# Side-chain changes in a minibinder against a *Zooshikella ganghwensis* tail fiber domain-containing protein

Target sequence: MATIDIKTNVLPLQKSLDKLITINSISYNYDIPMSEEHNALIQSLPVSDQQNCSAKFNKLAQIQSERLGVIAQDVQTVFPELVSNKCGYLQVDYVGLIPIMIEAIKELKQEINDLKTSNLDKAY

Starting binder, 66 residues: NESEEEVAERLANEFVESFRKAVDSVVEAARDLGQEVDEDLVREAYRAGQEAGRDMLEEALRALRN

The site centers on a target helix running from Tyr94 past Lys116, with hydrophobic Ile98, Met101, Ile102 and Ile105 followed by lysines. Leu60, Arg67 and Leu68 lie near the Tyr94 end. The binder covers it with two helices joined by a loop.

All structures and binding effects here are computed from models, not measured. Each trial changes binder residues in the baseline, meaning the best design so far.

## Trial 1: p.Ala45Leu/p.Arg62Ser

In the second helix, Ala45 rests on target Ile102, and Arg62 sits near the like-charged target Lys116. The pair is a predicted loss for binding. Leu45 adds target Met101 and Ser62 has no steady partner, while binder Ala52 loses target Lys109. Neither change can be blamed separately.

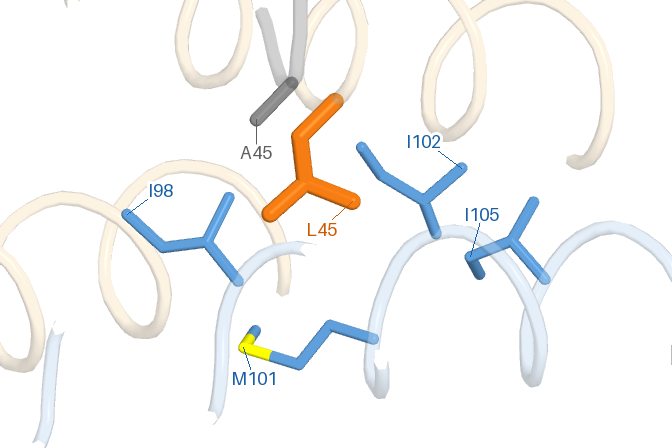
p.Ala45Leu by target Met101 and Ile102, with the old side chain gray, the new one orange and target residues blue. Only one of the repeated predictions is pictured each time, with dashes for its possible hydrogen bonds; some don't hold up in repeat predictions, and the text doesn't count them.

## Trial 2: p.Glu28Thr/p.Ala30Leu/p.Ala45Val

In the first helix, Glu28 forms a salt bridge with target Arg67, and Ala30 grazes Tyr94 and Val95. Ala45 meets target Ile102. Should these changes be adopted, the target is expected to be held much more weakly. No reliable pose emerges; lost charge pairing or crowding at position 30 could contribute.

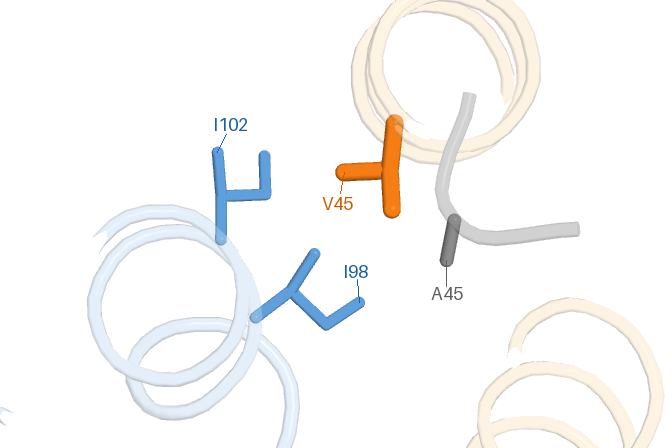
p.Ala45Val near target Ile98 and Ile102.

## Trial 3: p.Glu28Gln/p.Leu33Phe/p.Leu41Arg

Glu28 pairs with target Arg67, Leu33 lies against Leu60 and Tyr94, and Leu41 covers Ile98 and Pro99. Set against the baseline, this variant's predicted binding is inferior. Its placement is uncertain, but removing an acid and putting a charge on hydrophobic surface are both plausible costs.

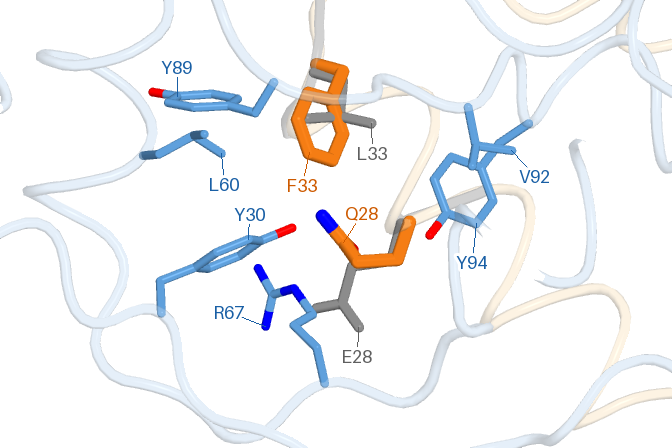
p.Leu33Phe and p.Glu28Gln with target Leu60, Arg67 and Tyr94.

## Trial 4: p.Asp32Asn/p.Asp55Tyr

Asp32 touches target Ile63 and pairs with Arg67, while Asp55 pairs with target Lys109. Modelled with the target, the variant is seemingly a weaker binder. It has no dependable pose, though giving up two salt bridges may explain the drop.

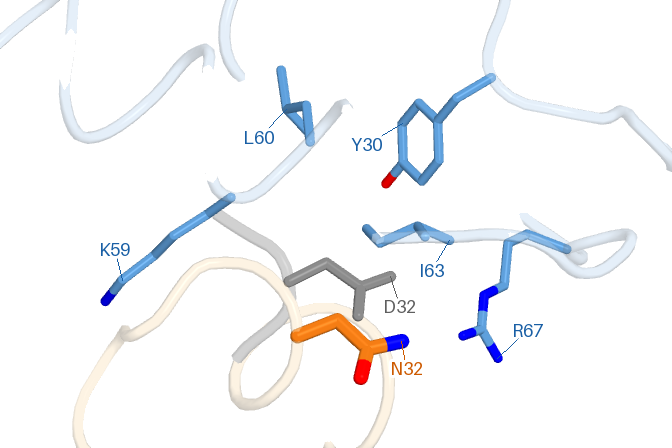
p.Asp32Asn near target Ile63 and Arg67.

## Trial 5: p.Ala22Met/p.Ala30Phe/p.Glu44Gly

Ala22 brushes target Met101, Ala30 brushes Tyr94 and Val95, and Glu44 leans on Ile102. For predicted binding, the combination is very harmful. The model cannot place it confidently. Phenylalanine may crowd position 30, and glycine tends to destabilize helices.

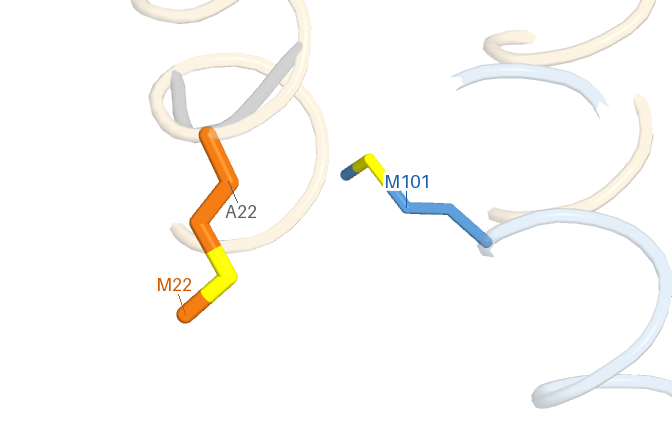
p.Ala22Met beside target Met101, with the variant laid onto the earlier design's pose.

## Trial 6: p.Val26Asn

Val26, in the first helix, contacts target Tyr94, Ile98 and Met101. With this change applied, predicted binding is enhanced, and the variant becomes the baseline. Asn26 stays against Tyr94 and hydrogen-bonds to its backbone, which probably anchors the helix more precisely than valine can. Binder Ala48 and Asp55 also pick up target Ile105 and Ile112, respectively.

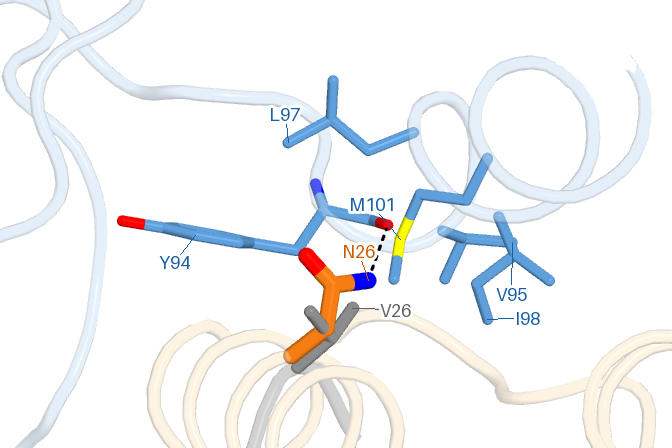
p.Val26Asn among target Tyr94, Ile98 and Met101.

## Trial 7: p.Leu33Glu

Leu33 closes the first helix against target Leu60 and Tyr94. The change is a computed loss for binding. Glu33 only skims its surroundings, and binder Asp32 loses a hydrogen bond to target Tyr30. This largely hydrophobic, aromatic pocket probably suits a carboxylate poorly.

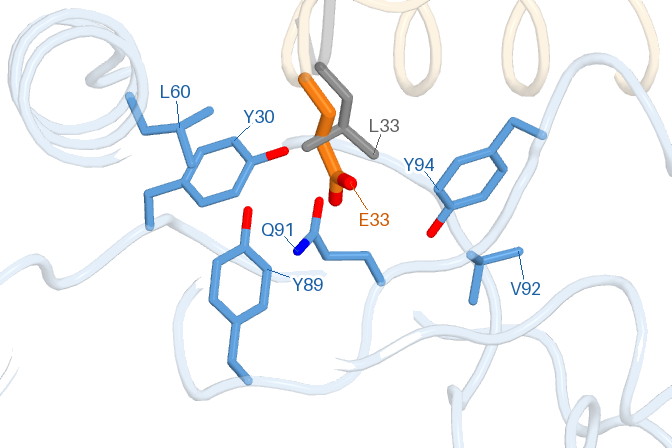
p.Leu33Glu among target Tyr30, Leu60 and Tyr94.

## Trial 8: p.Asp55Glu

Asp55 pairs with target Lys109 and touches Ile112. Should glutamate be adopted, the target is predicted to be held about equally tightly, so Asp55 stays. Glu55 lies along Lys109 and pairs with target Lys116 instead, apparently trading one salt bridge for another.

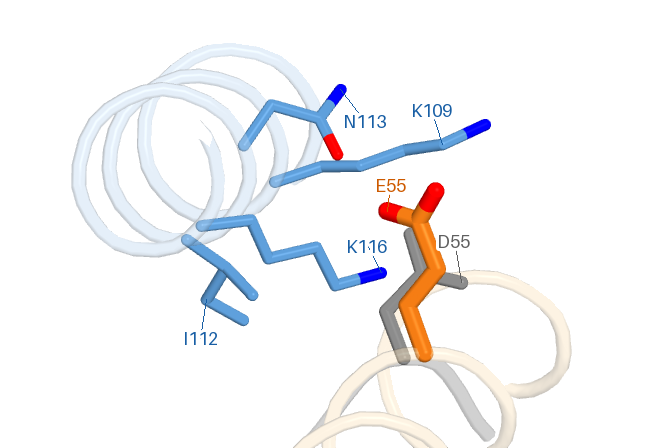
p.Asp55Glu with target Lys109, Ile112 and Lys116.

## Trial 9: p.Ser25Val/p.Ala30Val

Ser25 sits against target Leu68, and Ala30 now sits against Tyr94. Compared with the baseline, the variant's predicted binding is far inferior. No trustworthy pose results. Branched valines may fit these close contacts badly: all three enlargements of Ala30 so far accompany large losses, although none comes alone.

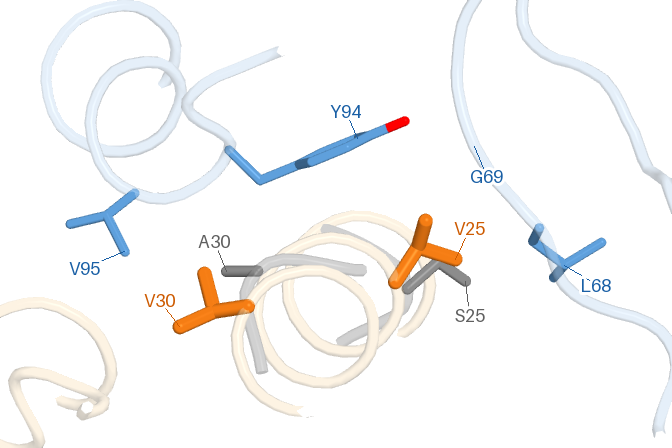
p.Ala30Val and p.Ser25Val near target Leu68, Tyr94 and Val95.

## Trial 10: p.Gly34Asp/p.Asp38Pro

In the loop, Gly34 scarcely reaches target Lys59, and Asp38 has no steady partner. The modelled variant is seemingly a stronger binder, and both changes join the baseline. Asp34 forms a salt bridge with Lys59, while Pro38 settles on target Val95 and may stiffen the loop. Either or both could be responsible.

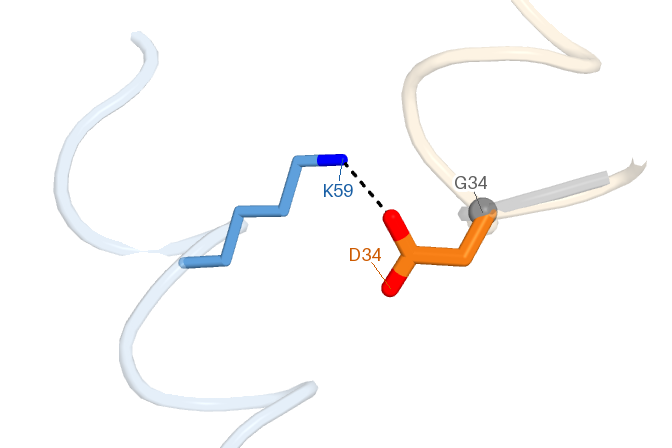
p.Gly34Asp beside target Lys59.

## Trial 11: p.Leu33Phe/p.Glu36Lys/p.Leu41Val

Leu33 contacts target Leu60, Gln91 and Tyr94, the loop's Glu36 grazes Val95, and Leu41 covers Ile98 and Pro99. For predicted binding, the set is harmful. Phe33 trades Gln91 for target Tyr30 and Tyr89, Lys36 remains peripheral, and Val41 keeps only Ile98. Poorer pocket fit or the shorter reach at 41 could be the cost.

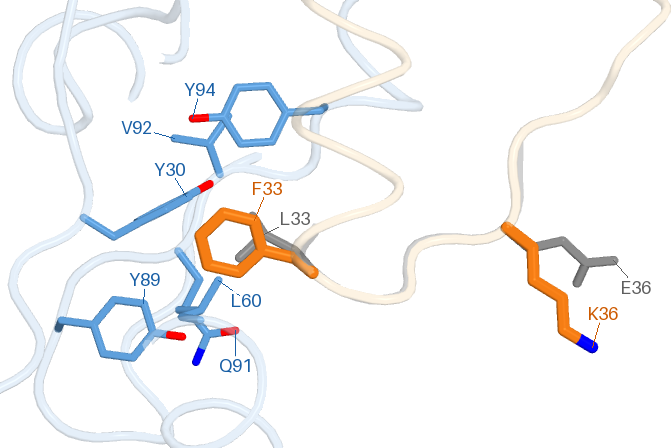
p.Leu33Phe and p.Glu36Lys, shown with target Tyr30, Leu60, Tyr89 and Tyr94.

## Trial 12: p.Ser25Leu

Ser25 touches target Leu68. With leucine there, predicted binding is reduced. Leu25 reaches no additional partner, and binder Asp32 slips off target Tyr30, although binder Phe15 gains target Ile105. Extra bulk may nudge the helix, which would also fit the valine trial.

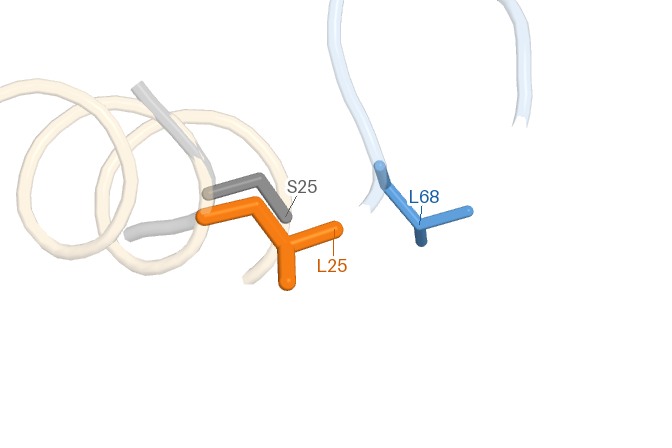
p.Ser25Leu against target Leu68.

## Trial 13: p.Val23Met/p.Ala45Phe/p.Glu59Tyr

Val23 just reaches target Met101, Ala45 meets Ile102, and Glu59 touches Lys116 and hydrogen-bonds to Asn119. Together the changes are a predicted gain for binding, and all enter the baseline.

Met23 covers target Ile98 and Met101, and Phe45 spans Met101, Ile102 and Ile105. Tyr59 keeps its predecessor's partners and adds target Leu115. Fuller hydrophobic coverage probably outweighs a few contacts lost elsewhere, but no single change can take the credit. The leucine and valine variants at 45, also combinations, fared worse, so added size there is no guarantee.

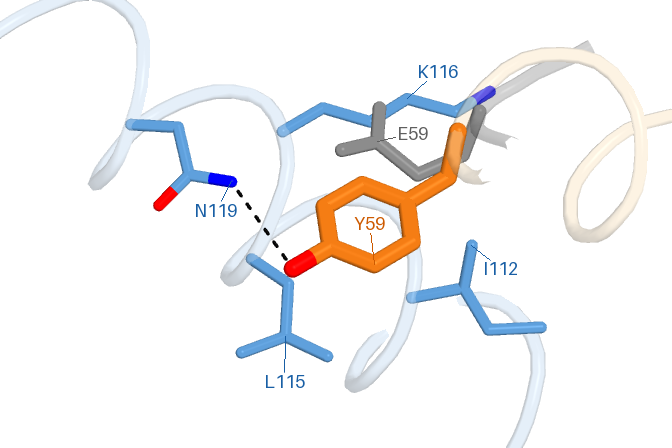
p.Glu59Tyr with target Leu115, Lys116 and Asn119.

## Trial 14: p.Val42Leu

Val42, in the second helix, only skirts target Ile98. Should leucine be adopted, the modelled grip on the target stays about the same, so the baseline stands. Leu42 is just as marginal, suggesting this position contributes little directly.

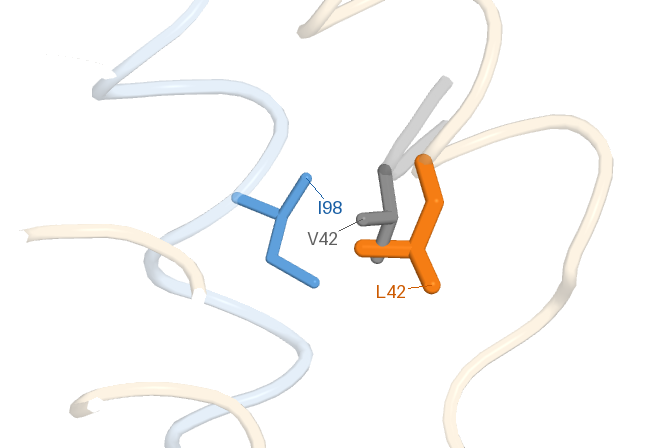
p.Val42Leu near target Ile98.

## Trial 15: p.Ala22Ile

Ala22 lies at the edge of target Met101. Set against the baseline, the variant's predicted binding is essentially indistinguishable, and Ala22 is kept. Ile22 still hardly touches Met101, and binder Met23 loses it, so the added bulk seems to buy nothing.

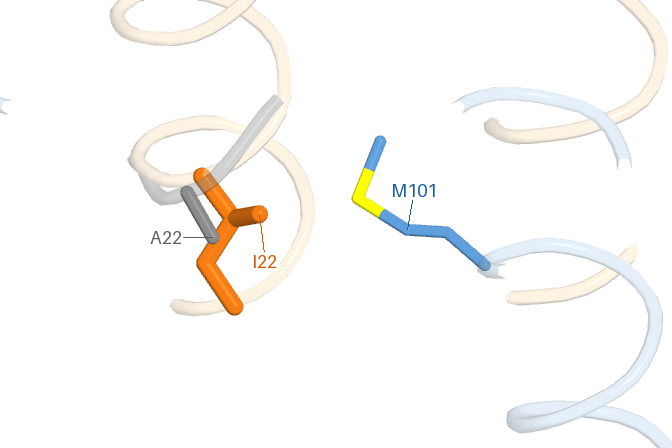
p.Ala22Ile near target Met101.

## Trial 16: p.Phe15Leu/p.Ala29Met/p.Glu36Pro

Phe15 rests on target Leu108, Ala29 rests on Tyr94, and Glu36 grazes Val95. In the modelled complex, this variant is seemingly a weaker binder. Leu15 has no steady contact, Met29 adds target Tyr28 and Arg67, and Pro36 stays peripheral. Losing Leu108 may matter, but the effects are entangled.

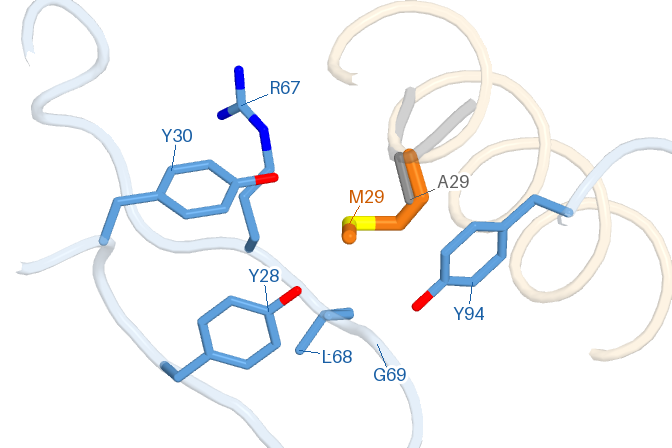
p.Ala29Met among target Tyr28, Arg67 and Tyr94.

## Trial 17: p.Ala29Met

Ala29, which faces target Tyr94, now changes alone. For predicted binding, this is harmful, so it could account for the previous loss. Met29 again reaches target Tyr28 and Arg67, but binder Leu33 loses target Gln91. The longer side chain may disturb a close fit despite touching more residues.

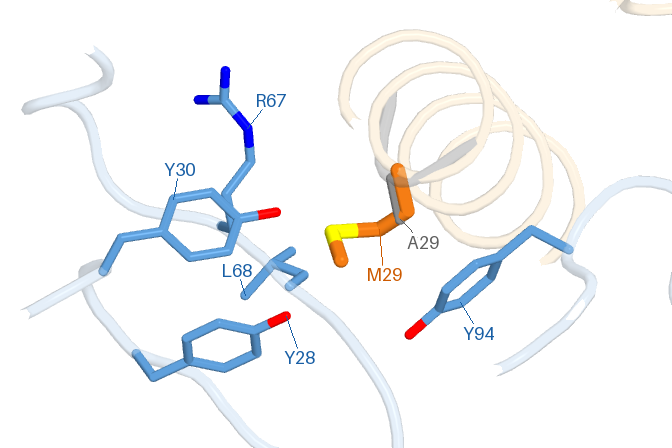
p.Ala29Met on its own, with target Tyr28, Arg67 and Tyr94.

## What this target wants from a binder

The best design carries p.Val23Met/p.Val26Asn/p.Gly34Asp/p.Asp38Pro/p.Ala45Phe/p.Glu59Tyr. Its modelled interface is confident, and its predicted binding is far better than the starting design's.

Final sequence: NESEEEVAERLANEFVESFRKAMDSNVEAARDLDQEVPEDLVREFYRAGQEAGRDMLEYALRALRN

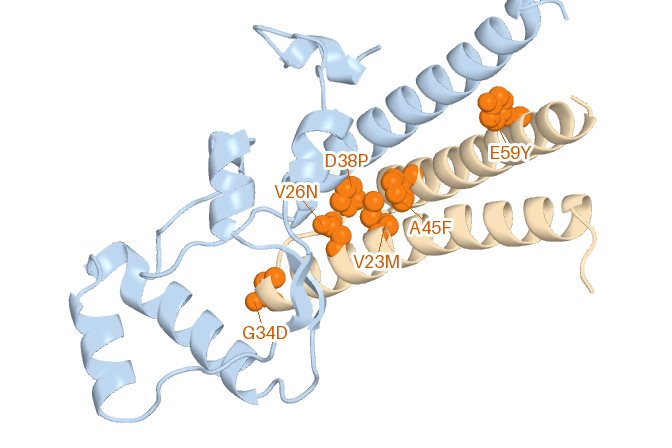
The final complex, with the target pale blue, the binder pale orange and side chains that differ from the start as orange spheres.

The predictions favor hydrophobic cover along the target helix from Val95 to Leu115, supplied by binder Phe15, Phe19, Met23, Pro38, Leu41, Phe45 and Tyr59. Around target Tyr94, they favor leucine at binder position 33 and backbone hydrogen bonds from binder Asn26 and Gln35. Asn26 is the only gain isolated to one change.

The favored design also meets the target's basic residues with acids: binder Glu28 and Asp32 at Arg67, Asp34 at Lys59, and Asp55 and Glu58 at the Lys109/Lys116 patch. Glutamate serves about as well at 55.

The predictions argue against a negative charge at binder position 33 and bulk at 25 or 29. On evidence from combinations only, they also discourage enlarging Ala30 or removing the acids at 28, 32 and 55. Modest enlargement at 22 or 42 brings no computed benefit.